# Side-chain swaps in a minibinder against a nucleotidyl transferase domain

The target is a polymerase nucleotidyl transferase domain-containing protein from Pseudomonadota. Its site combines a helix bearing nonpolar and charged side chains with acidic strands and neighbouring loops.

Target sequence: MHLSIAQARDALAALCRRHHIERLEVFGSAARGDDFKPQSDADLLVSFEPGYRVGLDEWDAARRDFEALLGRRVDLVQAGAVRNPFVLRQIERERELLYAA

Starting 68-residue minibinder: QKLSERIRRAFEIIKKYFDRNYGEYFEDEFLEEDGKELYRLLRAAESEGNFEKYFDEIVDLFERIINQ

In silico complex, binder last:
Amino acid sequence: MHLSIAQARDALAALCRRHHIERLEVFGSAARGDDFKPQSDADLLVSFEPGYRVGLDEWDAARRDFEALLGRRVDLVQAGAVRNPFVLRQIERERELLYAA
Amino acid sequence: QKLSERIRRAFEIIKKYFDRNYGEYFEDEFLEEDGKELYRLLRAAESEGNFEKYFDEIVDLFERIINQ
Repeated sequence: MHLSIAQARDALAALCRRHHIERLEVFGSAARGDDFKPQSDADLLVSFEPGYRVGLDEWDAARRDFEALLGRRVDLVQAGAVRNPFVLRQIERERELLYAA
Repeated sequence: QKLSERIRRAFEIIKKYFDRNYGEYFEDEFLEEDGKELYRLLRAAESEGNFEKYFDEIVDLFERIINQ
């Protein structure tokens, strides 16, 4: 895991509580840590609290709050909504826990 | 907040999500019904240049997908 992500763990946890996120994980270059460049997106995998239904505006607000915290673009992926088997394999290889409620 | 700006922003969010989850590895076998319909509506909105016409359906489908 890249140091800039690891150092933000407490602040990321506070954002998760604010946005009803029960689990936050990182995958991709930010999780690998060796090809995470200043212009690289941070790939975040989210699971919302049971019974919480996220709308488009709330989804984007969470993404923007993570972007502001990390100082870079963030791609949010909903943990239960991935269908592409190549993306699923990448996630399973690379996922690292950032926050769990 | 202006309607055209809200519609444009929503389309950017949803298309980016679609391209991430389906785009590079897009095949009919990887899409379920909501994904197929979202693809159809995104293509229609782009082809006609009329996102306002499809806005509610596109947002409803996206919200179903991300709340699975």

Structures and outcomes alike came from computer modelling, and none was measured. Each trial was compared with the parent sequence, the best design up to that point, and its swaps were kept only if it ranked better. Target residues are labelled as such, and all others are the binder's.

## Trial 1: Ala10→Asp + Glu63→Asp

Ala10, in helix 1, grazed target Leu56. Glu63, in helix 3, lay against target Gly55 and hydrogen-bonded to the backbone of target Leu56.

The ranking was essentially unchanged. The shorter Asp63 lost that bond, while Asp10 packed on target Leu56 near the like charge of target Asp57. New hydrogen bonds from Tyr17 and Asn21 may have offset these costs.

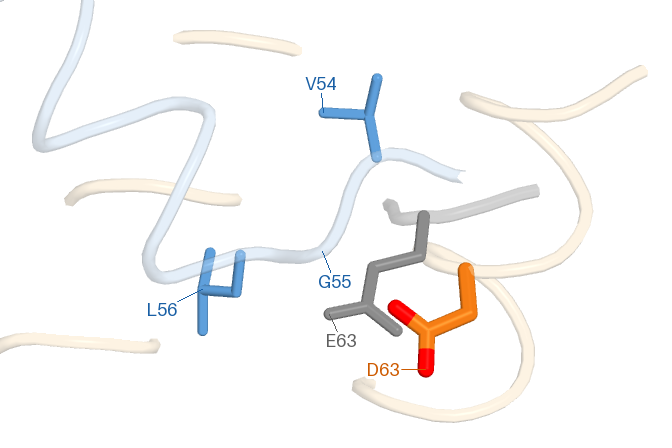
Glu63→Asp beside target Val54, Gly55 and Leu56, with the old side chain gray, the new one orange and target residues blue. Throughout, dashed lines are the polar contacts of just the one model drawn; the description keeps to bonds found in a majority of the models.

## Trial 2: Tyr25→Leu + Val59→Tyr

Tyr25, in a loop, rested on target Asn84 and Phe86, and Val59, in helix 3, on target Leu56.

This pair was predicted to impair binding. Leu25 found no lasting partner. Tyr59 still met target Leu56, but Phe62 left target Trp59, so the added bulk may have disturbed nearby packing.

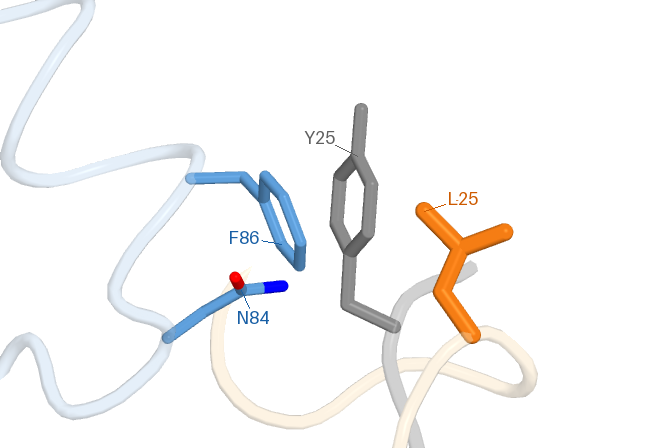
Tyr25→Leu with target Asn84 and Phe86.

## Trial 3: Asn21→Glu + Glu63→Arg

Asn21, in helix 1, brushed target Val77, Ala81, Val82 and Asn84. Glu63 bonded to the backbone of target Leu56.

The variant ranked worse. Glu21 gained hydrogen bonds to the backbone of target Arg83 and Asn84, but Arg63 only skimmed target Val54 and Gly55. Arginine cannot accept a bond from a backbone NH as a carboxylate can, which may have contributed.

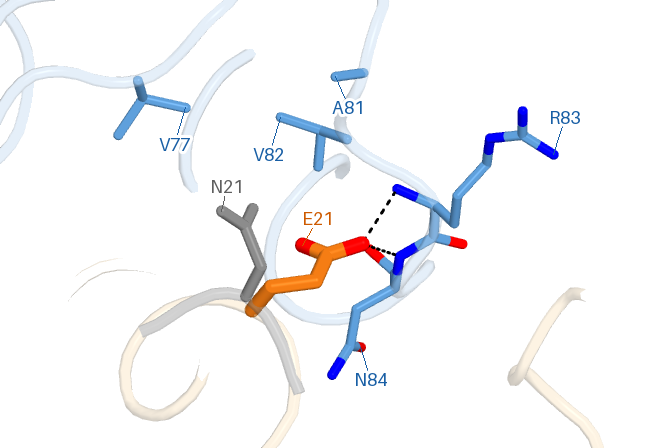
Asn21→Glu with target Val77 and the stretch from Ala81 to Asn84.

## Trial 4: Phe62→Tyr + Ile66→Glu

Both positions lay in helix 3, where Phe62 covered target Leu56 and Trp59, and Ile66 covered target Val54 and Trp59.

The design ranked far worse, and the model could not place it reliably. Bringing a hydroxyl and a charge into a nonpolar patch was plausibly costly, since both would have to shed water.

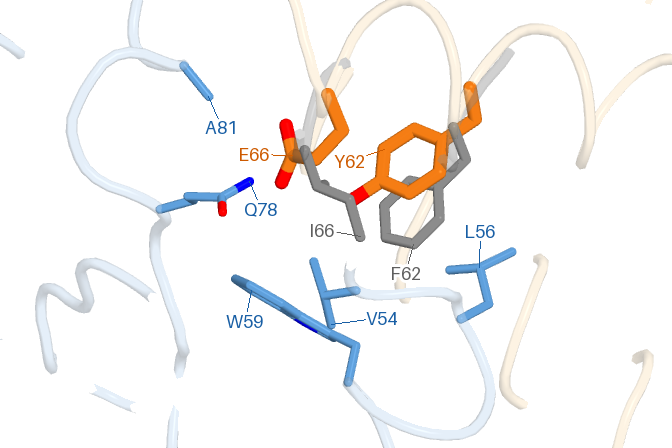
Phe62→Tyr + Ile66→Glu with target Val54, Leu56, Trp59, Gln78 and Ala81.

## Trial 5: Arg6→Tyr + Phe62→Tyr

Arg6, in helix 1, formed a salt bridge with target Asp57, while Phe62 sat against target Leu56 and Trp59.

These swaps were expected to hurt. Tyr6 replaced the salt bridge with packing and a hydrogen bond. Tyr62 kept target Leu56, but it, Tyr17 and Ile66 all lost target Trp59. Either the missing charge or the looser packing could have been responsible.

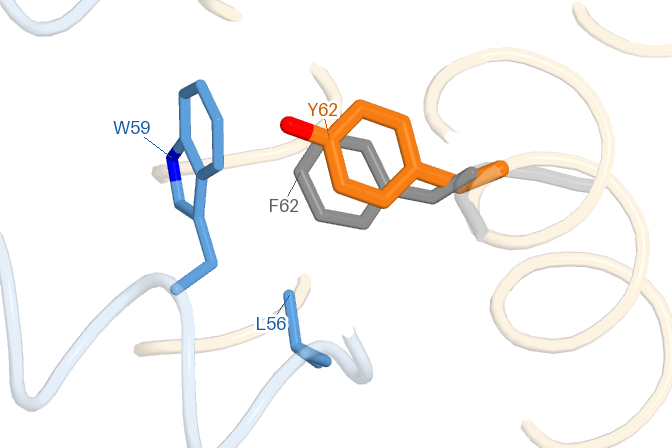
Phe62→Tyr with target Leu56 and Trp59.

## Trial 6: Tyr25→Asp + Phe62→Met

Both original rings touched the target, Tyr25 at Asn84 and Phe86, and Phe62 at Leu56 and Trp59.

The result ranked below the parent sequence. Neither replacement held a stable contact. Methionine is nonpolar but flexible, and may have filled the space less well than a flat ring.

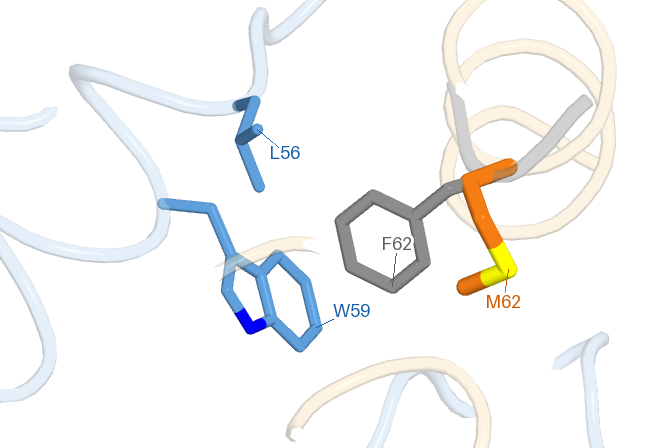
Phe62→Met with target Leu56 and Trp59.

## Trial 7: Glu63→Arg + Gln68→Glu

Glu63 hydrogen-bonded to the backbone of target Leu56, and the terminal Gln68 to target Arg83.

Binding was predicted to suffer. Both bonds disappeared, and Glu68 formed no salt bridge with target Arg83 despite its opposite charge. An exposed chain end may be too mobile to hold such a pairing.

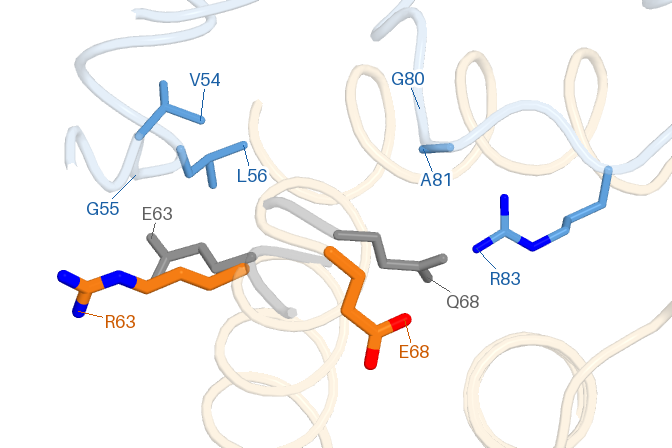
Glu63→Arg + Gln68→Glu with target Val54, Gly55, Leu56, Gly80, Ala81 and Arg83.

## Trial 8: Lys16→Leu + Asn67→Glu

Lys16, in helix 1, paired with target Asp75 near target Arg73. Asn67, in helix 3, packed on target Arg53 and hydrogen-bonded to the backbone of target Val54.

The pair was expected to hurt badly, and no dependable binding arrangement emerged. Leucine cannot form a salt bridge, and glutamate lacks asparagine's hydrogen-bond donor, so polar links at two separate places were probably lost.

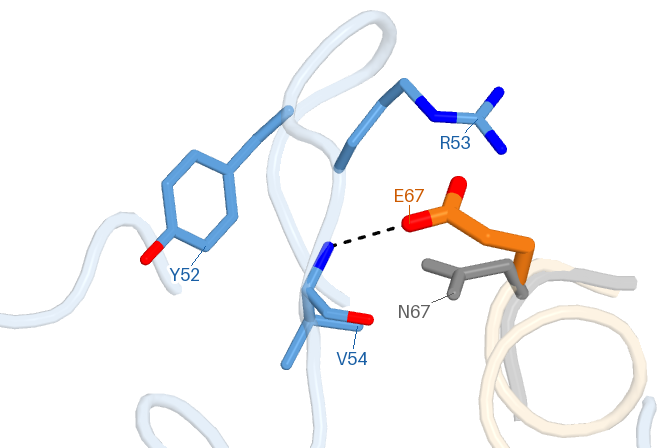
Asn67→Glu with target Tyr52, Arg53 and Val54.

## Trial 9: Tyr25→Ile + Asn67→His

Tyr25 leaned on target Asn84 and Phe86, while Asn67 met target Arg53 and Val54.

This combination ranked worse. Its position on the target was uncertain, so no contacts could be read to explain the result.

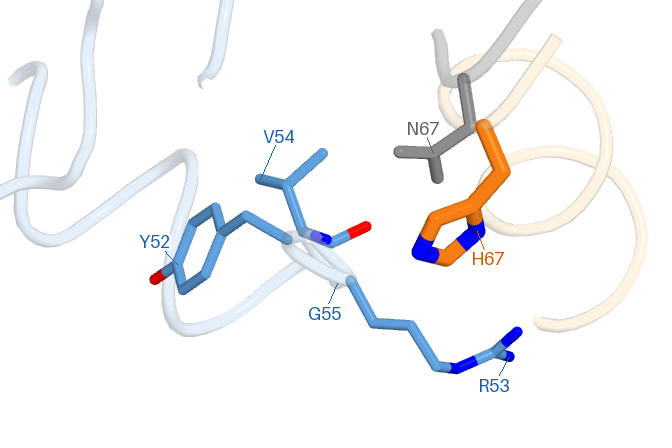
Asn67→His with target Tyr52, Arg53, Val54 and Gly55.

## Trial 10: Tyr25→Lys + Asn67→Gln

Tyr25 touched target Asn84 and Phe86, and Asn67 combined packing on target Arg53 with a bond to the backbone of target Val54.

The swaps were predicted to impair binding. Lys25 retained only target Phe86. Gln67 preserved the hydrogen bond but lost the packing, hinting that side-chain length mattered as well as the amide.

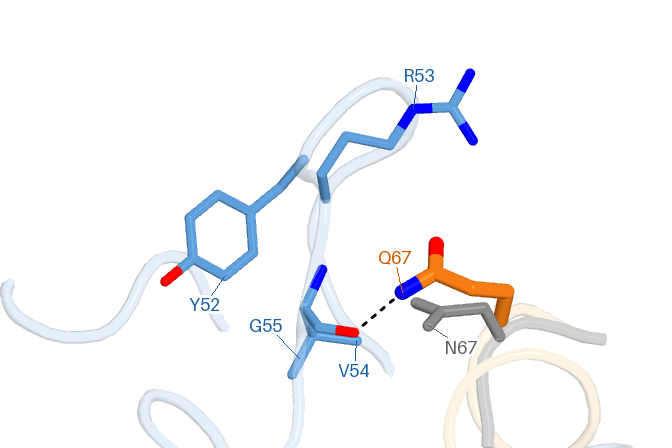
Asn67→Gln with target Tyr52, Arg53, Val54 and Gly55.

## Trial 11: Arg9→Glu + Arg20→Lys

In helix 1, Arg9 paired with target Asp60 but lay near target Arg63 and Arg64. Arg20 bridged target Asp43 and Asp75.

Little difference was predicted. Glu9 made no persistent contact, perhaps giving up attraction and repulsion in similar measure. Lys20 lost target Asp75 but kept target Asp43 and packed on target Val77.

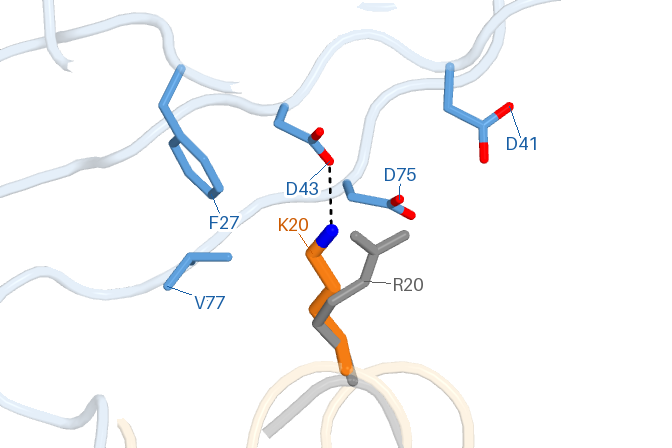
Arg20→Lys with target Phe27, Asp41, Asp43, Asp75 and Val77.

## Trial 12: Ala10→Leu + Glu63→Ile

Ala10 lightly touched target Leu56, whose backbone bonded to Glu63.

The design fell behind the parent sequence. Leu10 added packing on target Leu56 and Asp60, while Ile63 made only glancing contact. Asp63 had lost the same bond without a net penalty, so the missing negative charge or the bulk of Leu10 may have mattered more.

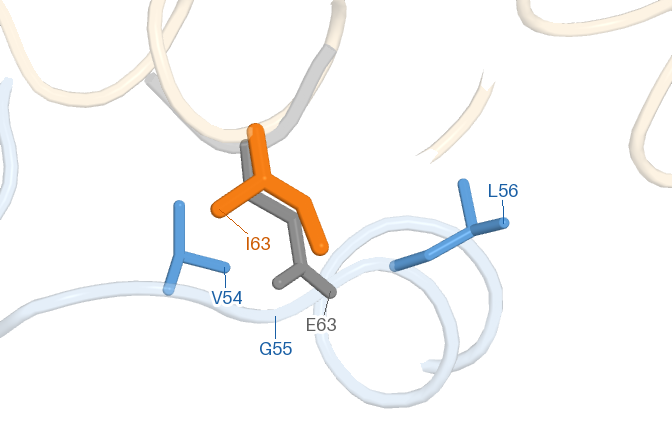
Glu63→Ile with target Val54, Gly55 and Leu56.

## Trial 13: Arg6→Gln + Ile66→Phe

Arg6 paired with target Asp57, and Ile66 nestled against target Val54 and Trp59.

A large loss of binding was predicted, with no trustworthy model of the complex. Glutamine removed a charge, and phenylalanine may have been too big for the space. Together with trial 4, this suggested that position 66 was sensitive to both shape and polarity.

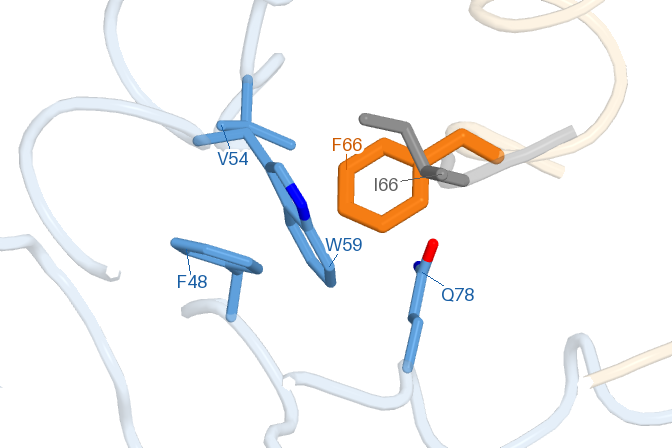
Ile66→Phe with target Phe48, Val54, Trp59 and Gln78.

## Trial 14: Arg6→Leu + Arg9→Ala

These arginines formed salt bridges with target Asp57 and Asp60, respectively.

Replacing them was expected to hurt. Neither new residue engaged the target consistently. Since Arg9 had been replaced without net cost in trial 11, losing Arg6 was the likelier cause, though it was never tested alone.

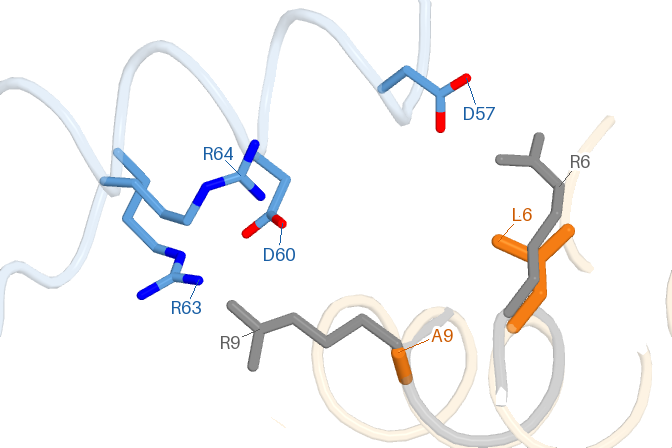
Arg6→Leu + Arg9→Ala with target Asp57, Asp60, Arg63 and Arg64.

## Trial 15: Lys16→Arg + Asn21→Arg

Lys16 formed a salt bridge with target Asp75, while Asn21 only brushed target Val77 and the loop around target Ala81.

The pair was predicted to improve binding and became the parent sequence. Arg16 kept the salt bridge. Arg21 packed on target Ala81 and Arg83 and made a backbone-to-backbone hydrogen bond with the latter, despite their like charges.

Tyr17 gained a hydrogen bond to target Gln78, and Tyr22 a backbone bond with target Asn84, while Tyr25 lost its contacts. Closer seating of helix 1 may explain the gain, though neither swap could be credited alone.

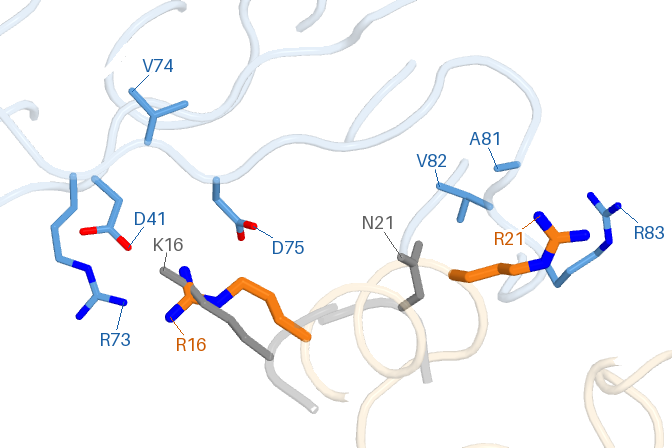
Lys16→Arg + Asn21→Arg with target Asp41, Arg73, Val74, Asp75, Ala81, Val82 and Arg83.

## Trial 16: Tyr25→Asn + Phe30→Asp

In the new parent sequence, Tyr25 had no regular target partner, while Phe30, also in a loop, packed on target Asn84 and Pro85.

The variant ranked better, and both swaps were kept. Neither new residue held onto the target, although Ala10 gained packing on target Leu56 and Tyr17 on target Gln78. The contacts did not clearly explain the gain. Polar residues may simply have suited an exposed loop, and Tyr25, unlike in earlier trials, had no packing left to lose.

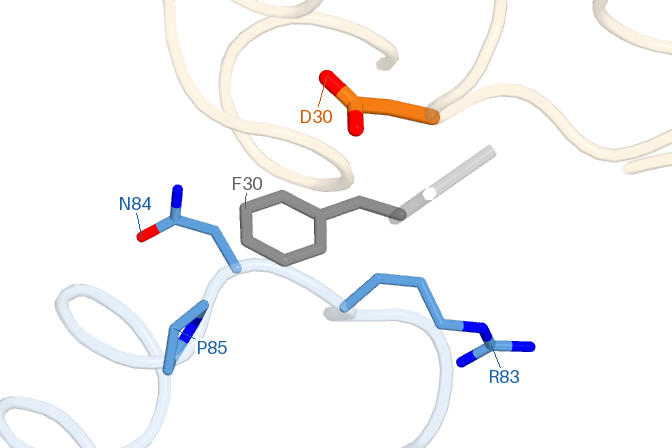
Phe30→Asp with target Arg83, Asn84 and Pro85.

## The final design

The best design carried Lys16→Arg + Asn21→Arg + Tyr25→Asn + Phe30→Asp. It ranked far better than the start, and its interface was predicted with confidence.

Final sequence: QKLSERIRRAFEIIKRYFDRRYGENFEDEDLEEDGKELYRLLRAAESEGNFEKYFDEIVDLFERIINQ

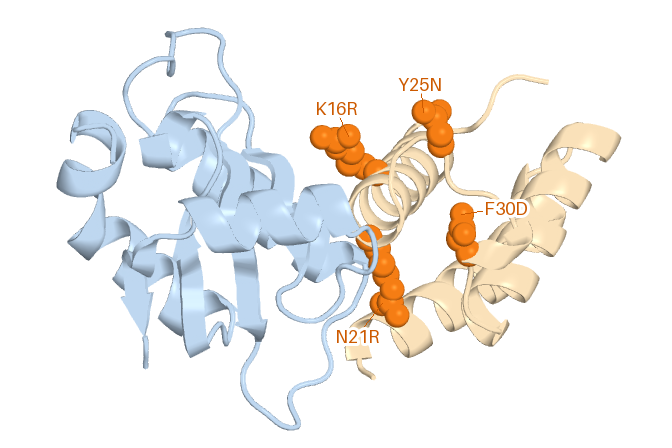
The final complex, with the target pale blue, the binder pale orange and side chains that differ from the start as orange spheres.

## What this target wants from a binder

The predictions favored closely fitting nonpolar residues over target Val54, Leu56 and Trp59, supplied by Ile14, Tyr17, Val59, Phe62 and Ile66. They also favored positive side chains at positions 6, 16 and 20, facing target Asp57, Asp75 and Asp43. Position 9, amid mixed charges, appeared more tolerant.

Backbone hydrogen bonds secured the modelled edges, with Glu63 and Asn67 at target Leu56 and Val54, and Arg21 and Tyr22 along target Ala81 to Asn84. Small polar residues suited positions 25 and 30 once Arg16 and Arg21 were present.

Because all swaps came in pairs, the cautions are inferences. The predictions argued against removing the charge at 6 or 16, replacing Phe62, putting a charge or a ring at 66, losing the acid at 63, or lengthening Asn67.